Engineer: What surface does this minibinder cover on its target, an OmpR/PhoB-type domain-containing protein from an unclassified Leptolyngbya?

Analyst: A helix bearing arginines, a lysine and a tryptophan, plus the neighbouring strands and loops. Every structure and outcome here is computed, with no experiment to confirm it.

Engineer: The target sequence is: MARQARSETLMLEDLFLKSGRSTIVDYQTMKDCVGIDLREKRYLMRSVKRRLWNLHQICVSPVQDKGYYIHG

The starting binder, our first incumbent, is: MKEKVKEEVKKLKKNSGTNMRVILSYEESKGKERFDVYFQLPETGARLALSADPEMSEEEREEIEREMKKFIKEATPEEAKLVLEIYKLLKSLQ

All substitutions are in the binder. Judge the mutant with tyrosine 38 to proline, glutamine 40 to glutamate, alanine 49 to valine and isoleucine 64 to asparagine: does binding drop?

Analyst: Yes, predicted binding drops sharply, and no reliable pose emerges. In the incumbent, the binder's Tyr38 and Gln40, on strand 2, lie against target Trp53, while its Ala49 and Ile64 meet target Arg50. Proline may disrupt the strand, but no substitution is isolated.

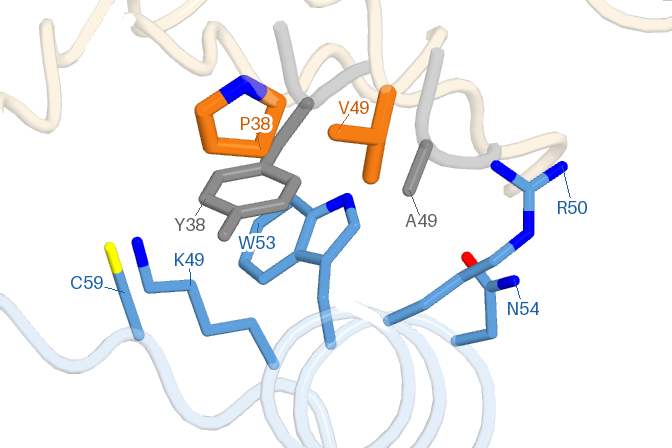
Alanine 49 to valine and tyrosine 38 to proline near target Arg50, Trp53 and Cys59, with old side chains gray, new ones orange and target residues blue. Throughout, dashed lines are the polar contacts of just the one model drawn; the text follows the consensus of the predictions, so the two can differ.

Engineer: Would you expect glutamate 27 to tyrosine with aspartate 53 to asparagine to help engagement?

Analyst: No, it should hinder engagement greatly. The binder's Glu27, on strand 1, forms salt bridges with target Arg42 and Lys49, and its loop residue Asp53 with target Arg46. Removing those negative charges may explain why the mutant has no dependable pose.

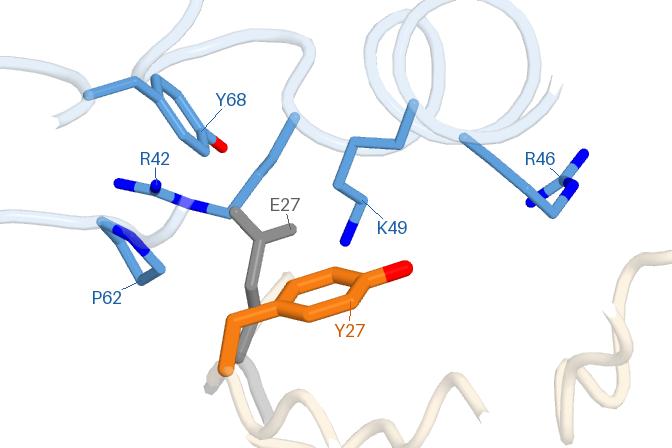
Glutamate 27 to tyrosine, overlaid on the earlier pose, near target Arg42, Lys49 and Tyr68.

Engineer: Does phenylalanine 39 to leucine with isoleucine 64 to valine help or hurt?

Analyst: Neither, by prediction, so the incumbent stays. Position 39 bonds to target Trp53 through its backbone, which leucine preserves, and valine on helix 2 still reaches target Arg50.

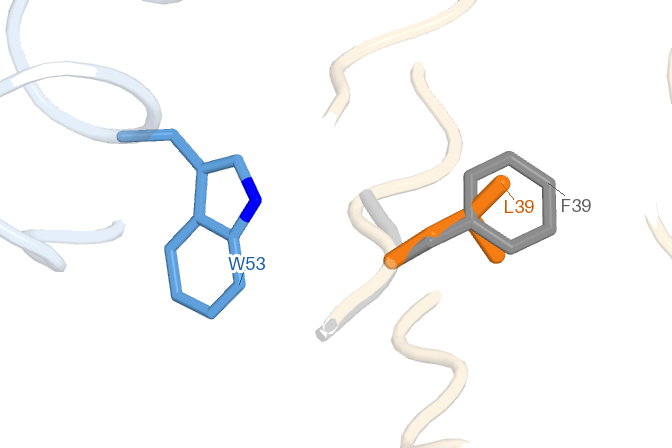
Phenylalanine 39 to leucine beside target Trp53.

Engineer: With serine 29 to aspartate and tyrosine 38 to phenylalanine, does the mutant hold on more tightly?

Analyst: Seemingly yes, in the model, and it becomes the incumbent. Aspartate on strand 1 adds a salt bridge to target Arg42, which serine only rested against. Phenylalanine keeps tyrosine's contacts with target Trp53 and Cys59 and adds Lys49. Either could be responsible.

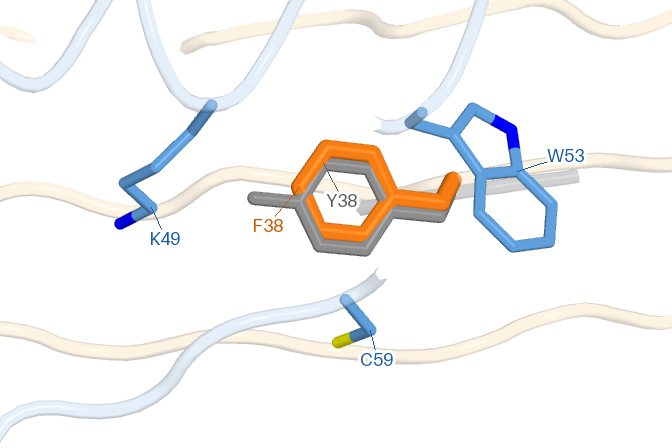
Tyrosine 38 to phenylalanine among target Lys49, Trp53 and Cys59.

Engineer: Gain, loss or no change from phenylalanine 38 to tyrosine, arginine 47 to methionine, leucine 48 to phenylalanine and serine 57 to glutamate?

Analyst: A large predicted loss. The binder's Arg47, on strand 3, hydrogen-bonds to the backbone of target Trp53 and Asn54; methionine fills the space without bonding. Tyrosine also gives up target Lys49, so the cost may be shared.

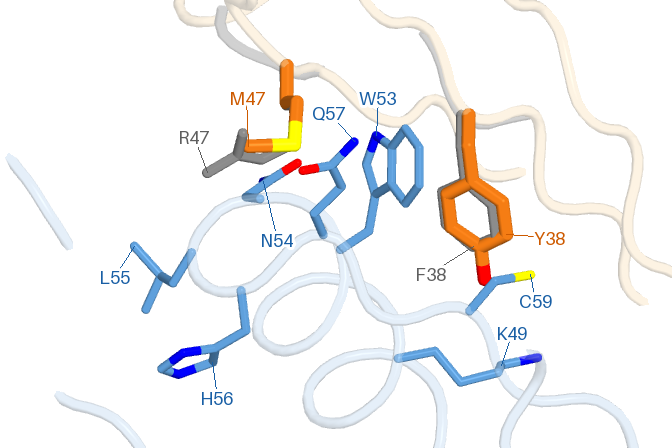
Arginine 47 to methionine and phenylalanine 38 to tyrosine around target Lys49, Trp53 and Asn54.

Engineer: Does arginine 47 to tyrosine with methionine 56 to glycine impair binding?

Analyst: Yes, predicted binding is severely impaired, with no trustworthy pose. Tyrosine probably cannot copy arginine's bonds to the target backbone, and glycine removes a loop side chain that lay against target Arg46.

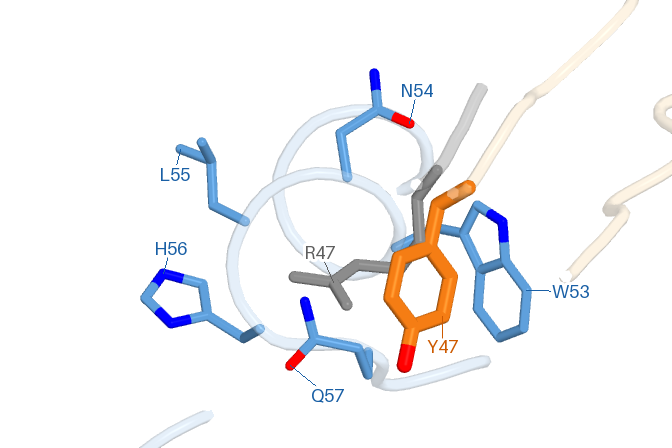
Arginine 47 to tyrosine near target Trp53, Asn54 and Gln57.

Engineer: Judge phenylalanine 38 to tyrosine with alanine 49 to leucine: does binding drop?

Analyst: Yes, it is predicted to drop. Tyrosine trades contact with target Lys49 for a hydrogen bond to the Val60 backbone. Leucine on strand 3 touches target Lys49 as well as Arg50, but the binder's Ile23 loses target Trp53. The added bulk may shift the sheet.

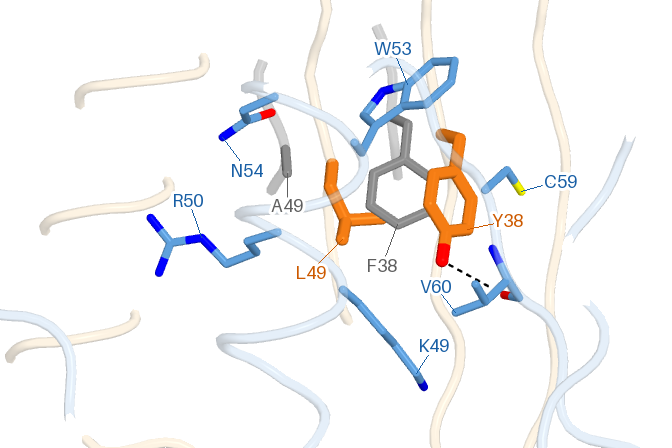
Phenylalanine 38 to tyrosine and alanine 49 to leucine near target Lys49, Arg50 and Val60.

Engineer: Would you expect asparagine 19 to glycine with tyrosine 26 to aspartate to help?

Analyst: Yes, it should help, and both carry forward. Local contacts don't explain it: loop position 19 has no lasting target contact, and position 26 only grazes target Pro62 either way. Elsewhere, the binder's Glu63 regains a salt bridge to target Arg50. Extra negative charge may suit this basic surface.

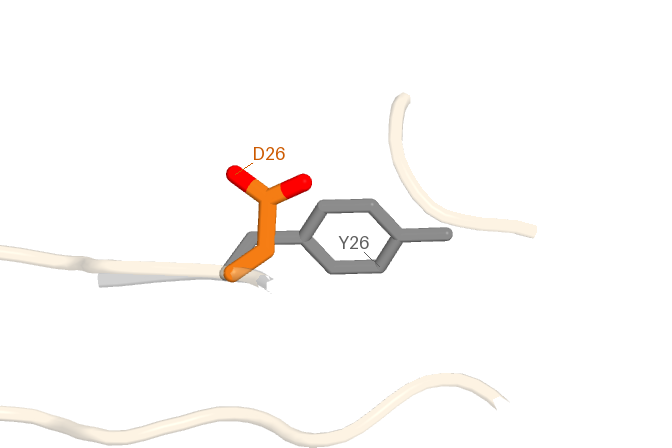
Tyrosine 26 to aspartate, with no target residue close enough to draw.

Engineer: Do serine 25 to threonine, serine 51 to glutamine, phenylalanine 71 to valine and lysine 88 to asparagine help or hurt?

Analyst: They help, by prediction, giving a new incumbent. On strand 3, serine merely touched target Arg46; the longer glutamine hydrogen-bonds to that residue's backbone and to Arg50. Threonine settles against target Ser61, which serine only brushed. The other positions lie in helices without steady target contact. Glutamine is a plausible, unproven cause.

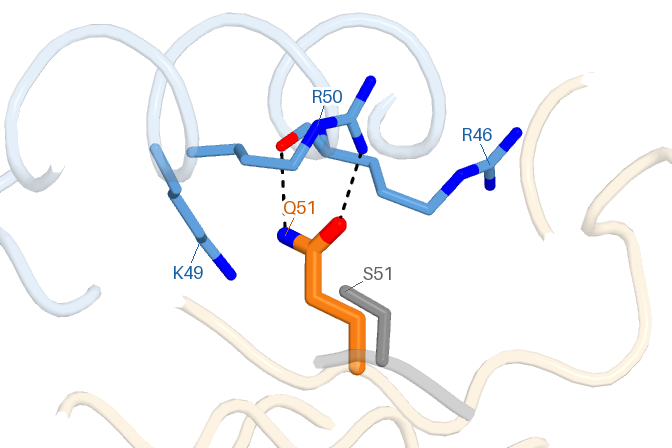
Serine 51 to glutamine beside target Arg46 and Arg50.

Engineer: With aspartate 29 to serine, phenylalanine 38 to tyrosine, arginine 47 to valine and glutamine 51 to serine, does it hold on more tightly?

Analyst: Seemingly not; its modelled grip loosens greatly. Valine cannot make arginine's bonds to the target backbone, Ser51 in the binder falls short of target Arg46 and Arg50, and tyrosine again misses target Lys49.

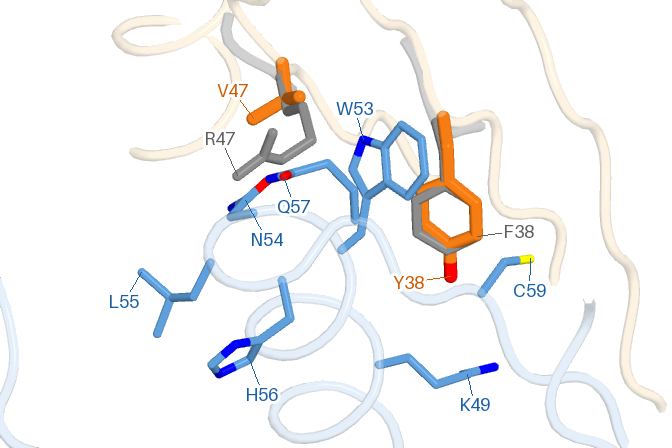
Arginine 47 to valine and phenylalanine 38 to tyrosine near target Lys49, Trp53 and Asn54.

Engineer: Gain, loss or no change from glutamate 27 to alanine with glutamate 55 to isoleucine?

Analyst: A heavy predicted loss. Alanine forfeits the salt bridges to target Arg42 and Lys49 and a hydrogen bond to Tyr68. The binder's Glu28 picks up target Arg42, apparently without compensating. Loop position 55 is peripheral before and after, making position 27 the likelier cause.

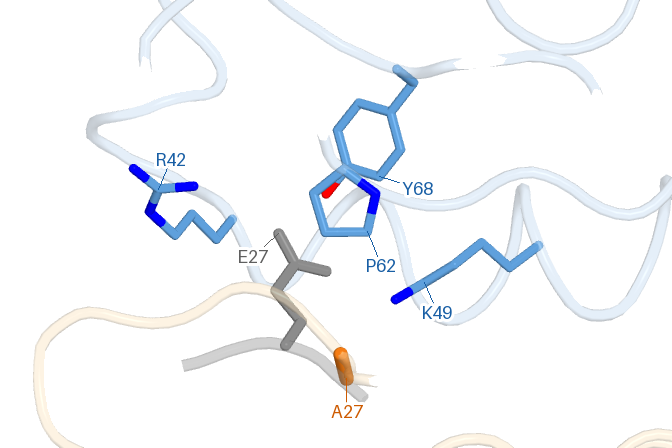
Glutamate 27 to alanine near target Arg42, Lys49 and Tyr68.

Engineer: Does lysine 30 to asparagine with leucine 48 to tyrosine impair binding?

Analyst: Yes, predicted binding is impaired. Loop position 30 loses only a faint contact with target Glu40, and position 48 keeps its backbone bond to target Trp53. The binder's Gln40 lets go of target Gln57, suggesting an indirect effect.

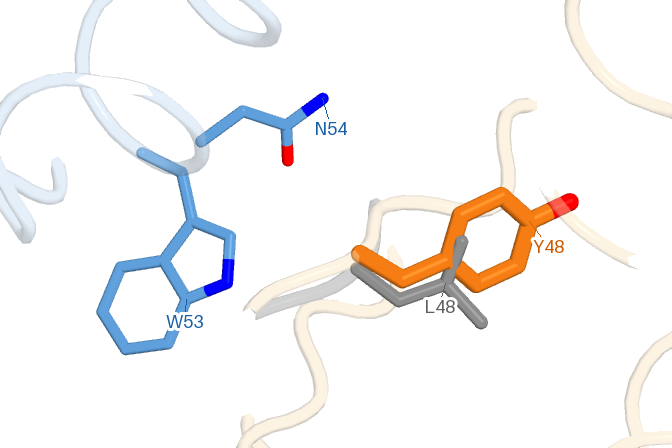
Leucine 48 to tyrosine near target Trp53 and Asn54.

Engineer: Judge leucine 48 to valine with isoleucine 64 to tyrosine: does binding drop?

Analyst: Yes, steeply, in the prediction. The backbone bond to target Trp53 survives, but tyrosine loses isoleucine's contact with target Arg50. Since valine was tolerated at 64, a ring may be too bulky there, though position 48 could contribute.

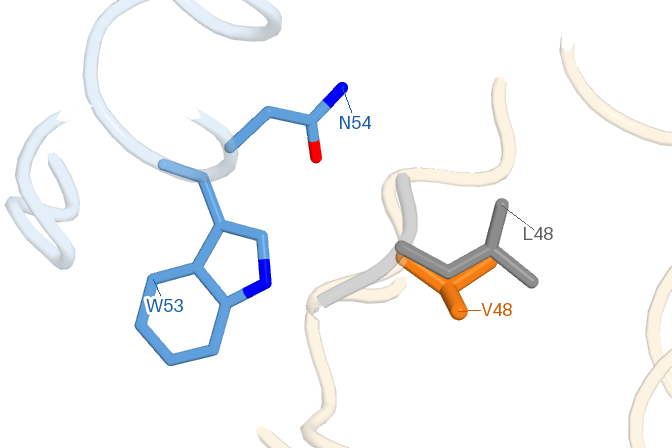
Leucine 48 to valine near target Trp53 and Asn54.

Engineer: Would you expect isoleucine 23 to alanine with arginine 47 to phenylalanine to help?

Analyst: No, it should hinder engagement badly. Alanine on strand 1 is too short to cover target Trp53 as isoleucine did. Phenylalanine still touches that ring but makes none of arginine's hydrogen bonds.

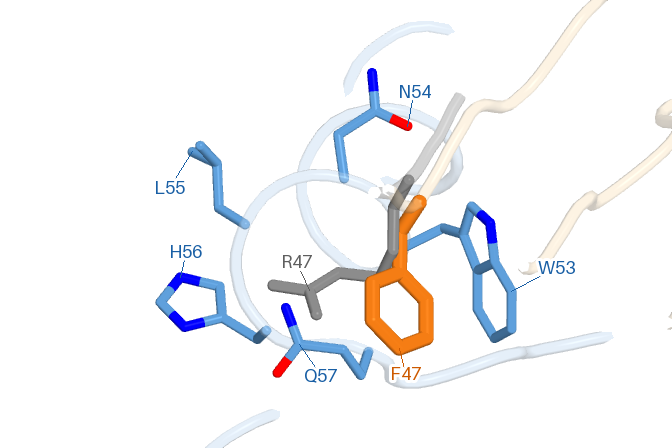
Arginine 47 to phenylalanine near target Trp53, Asn54 and Gln57.

Engineer: Do phenylalanine 38 to valine, glutamine 40 to valine, aspartate 53 to glutamine and methionine 56 to tryptophan help or hurt?

Analyst: They are predicted to hurt greatly, leaving no credible pose. The mutant gives up the ring against target Trp53, the amide bonding to Gln57 and an acid paired with Arg46. Any of these could matter.

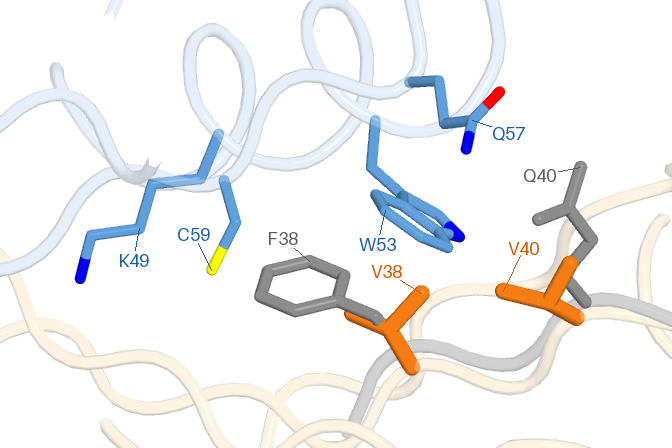
Phenylalanine 38 and glutamine 40, each to valine, overlaid on the earlier pose near target Trp53, Gln57 and Cys59.

Engineer: With glutamate 28 to aspartate, leucine 48 to phenylalanine, glutamine 51 to threonine and glutamate 55 to aspartate, does it hold on more tightly?

Analyst: Seemingly not; its computed grip loosens. Threonine touches target Arg46 but lacks glutamine's hydrogen bonds and its reach to Arg50. The shortened acids remain marginal, and position 48 keeps its backbone bond.

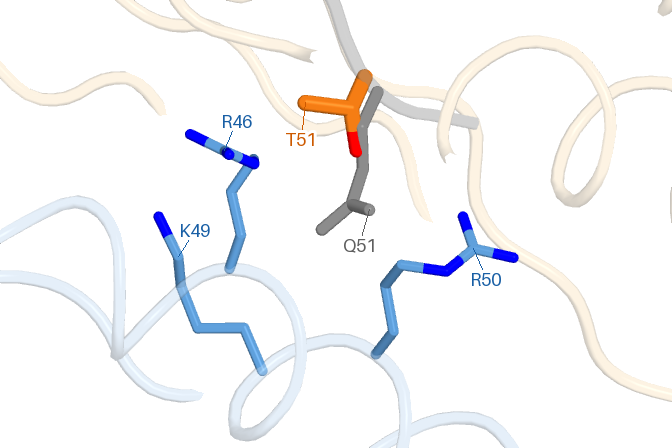
Glutamine 51 to threonine beside target Arg46 and Arg50.

Engineer: Gain, loss or no change from aspartate 26 to tyrosine, aspartate 29 to serine, arginine 47 to lysine and glutamine 51 to serine?

Analyst: A large computed loss. Lysine keeps arginine's charge but not its bonds to the backbone of target Trp53 and Asn54, suggesting the forked guanidinium group matters. However, the other substitutions undo earlier changes, removing negative charge and glutamine's hold on target Arg46 and Arg50.

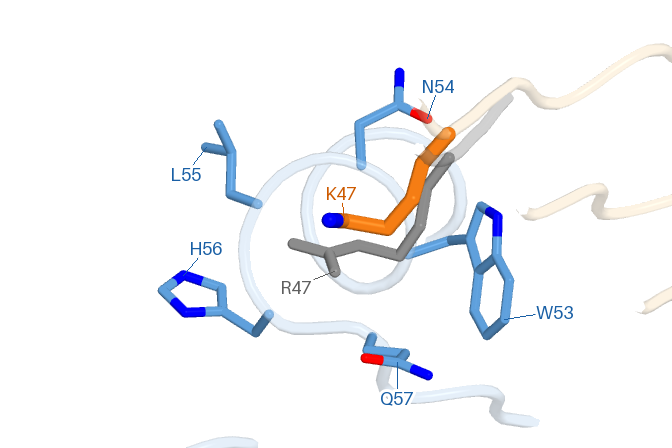
Arginine 47 to lysine near target Trp53, Asn54 and Gln57.

Engineer: Does aspartate 53 to isoleucine with glutamate 60 to tyrosine impair binding?

Analyst: Yes, predicted binding is strongly impaired. Isoleucine loses the salt bridge to target Arg46. Tyrosine on helix 2 replaces salt bridges to target Arg46 and Arg50 with hydrogen bonds, apparently a poor exchange for charge pairing.

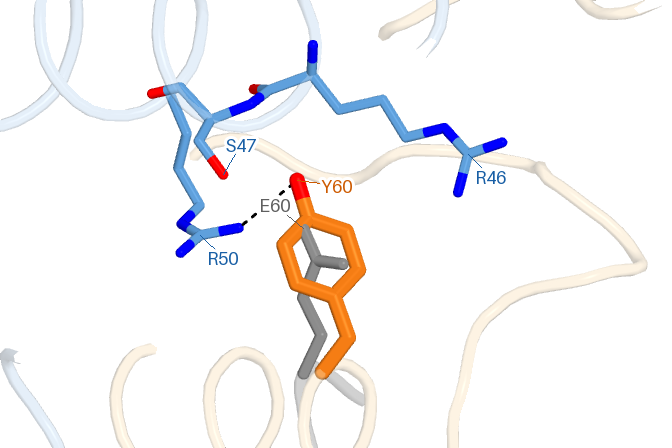
Glutamate 60 to tyrosine beside target Arg46 and Arg50.

Engineer: Which design comes out best?

Analyst: The incumbent carrying Gly19, Thr25, Asp26, Asp29, Phe38, Gln51, Val71 and Asn88, predicted to bind far better than the start, with a confidently modelled interface: MKEKVKEEVKKLKKNSGTGMRVILTDEEDKGKERFDVFFQLPETGARLALQADPEMSEEEREEIEREMKKVIKEATPEEAKLVLEIYNLLKSLQ

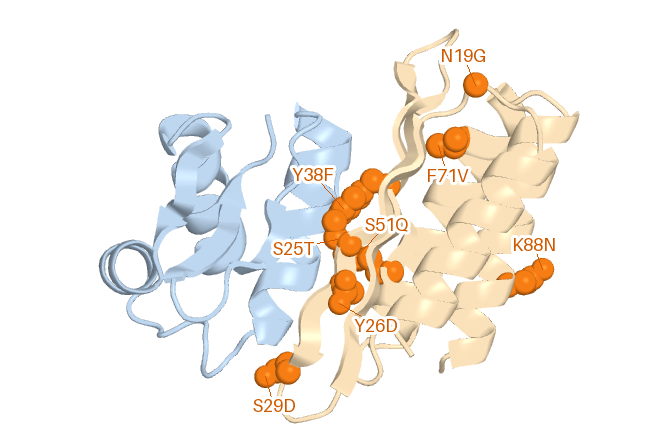
The final complex, target pale blue and binder pale orange, with side chains that differ from the start as orange spheres.

Engineer: What does this target want from a binder?

Analyst: The predictions favor acids facing its basic residues: the binder's Glu27 against target Arg42 and Lys49, and its Asp53 and Glu60 against target Arg46, with Glu60 also reaching Arg50. Around target Trp53, they favor hydrophobic cover from the binder's Ile23 and Phe38, and arginine at 47 to bond to the target backbone. Beside target Arg50, they favor a long polar glutamine at 51, a small residue at 49 and a branched aliphatic one at 64.

They disfavor neutralizing those acids, shortening position 51, or replacing the binder's Arg47 or Leu48. Since substitutions always come in groups, each preference remains an inference.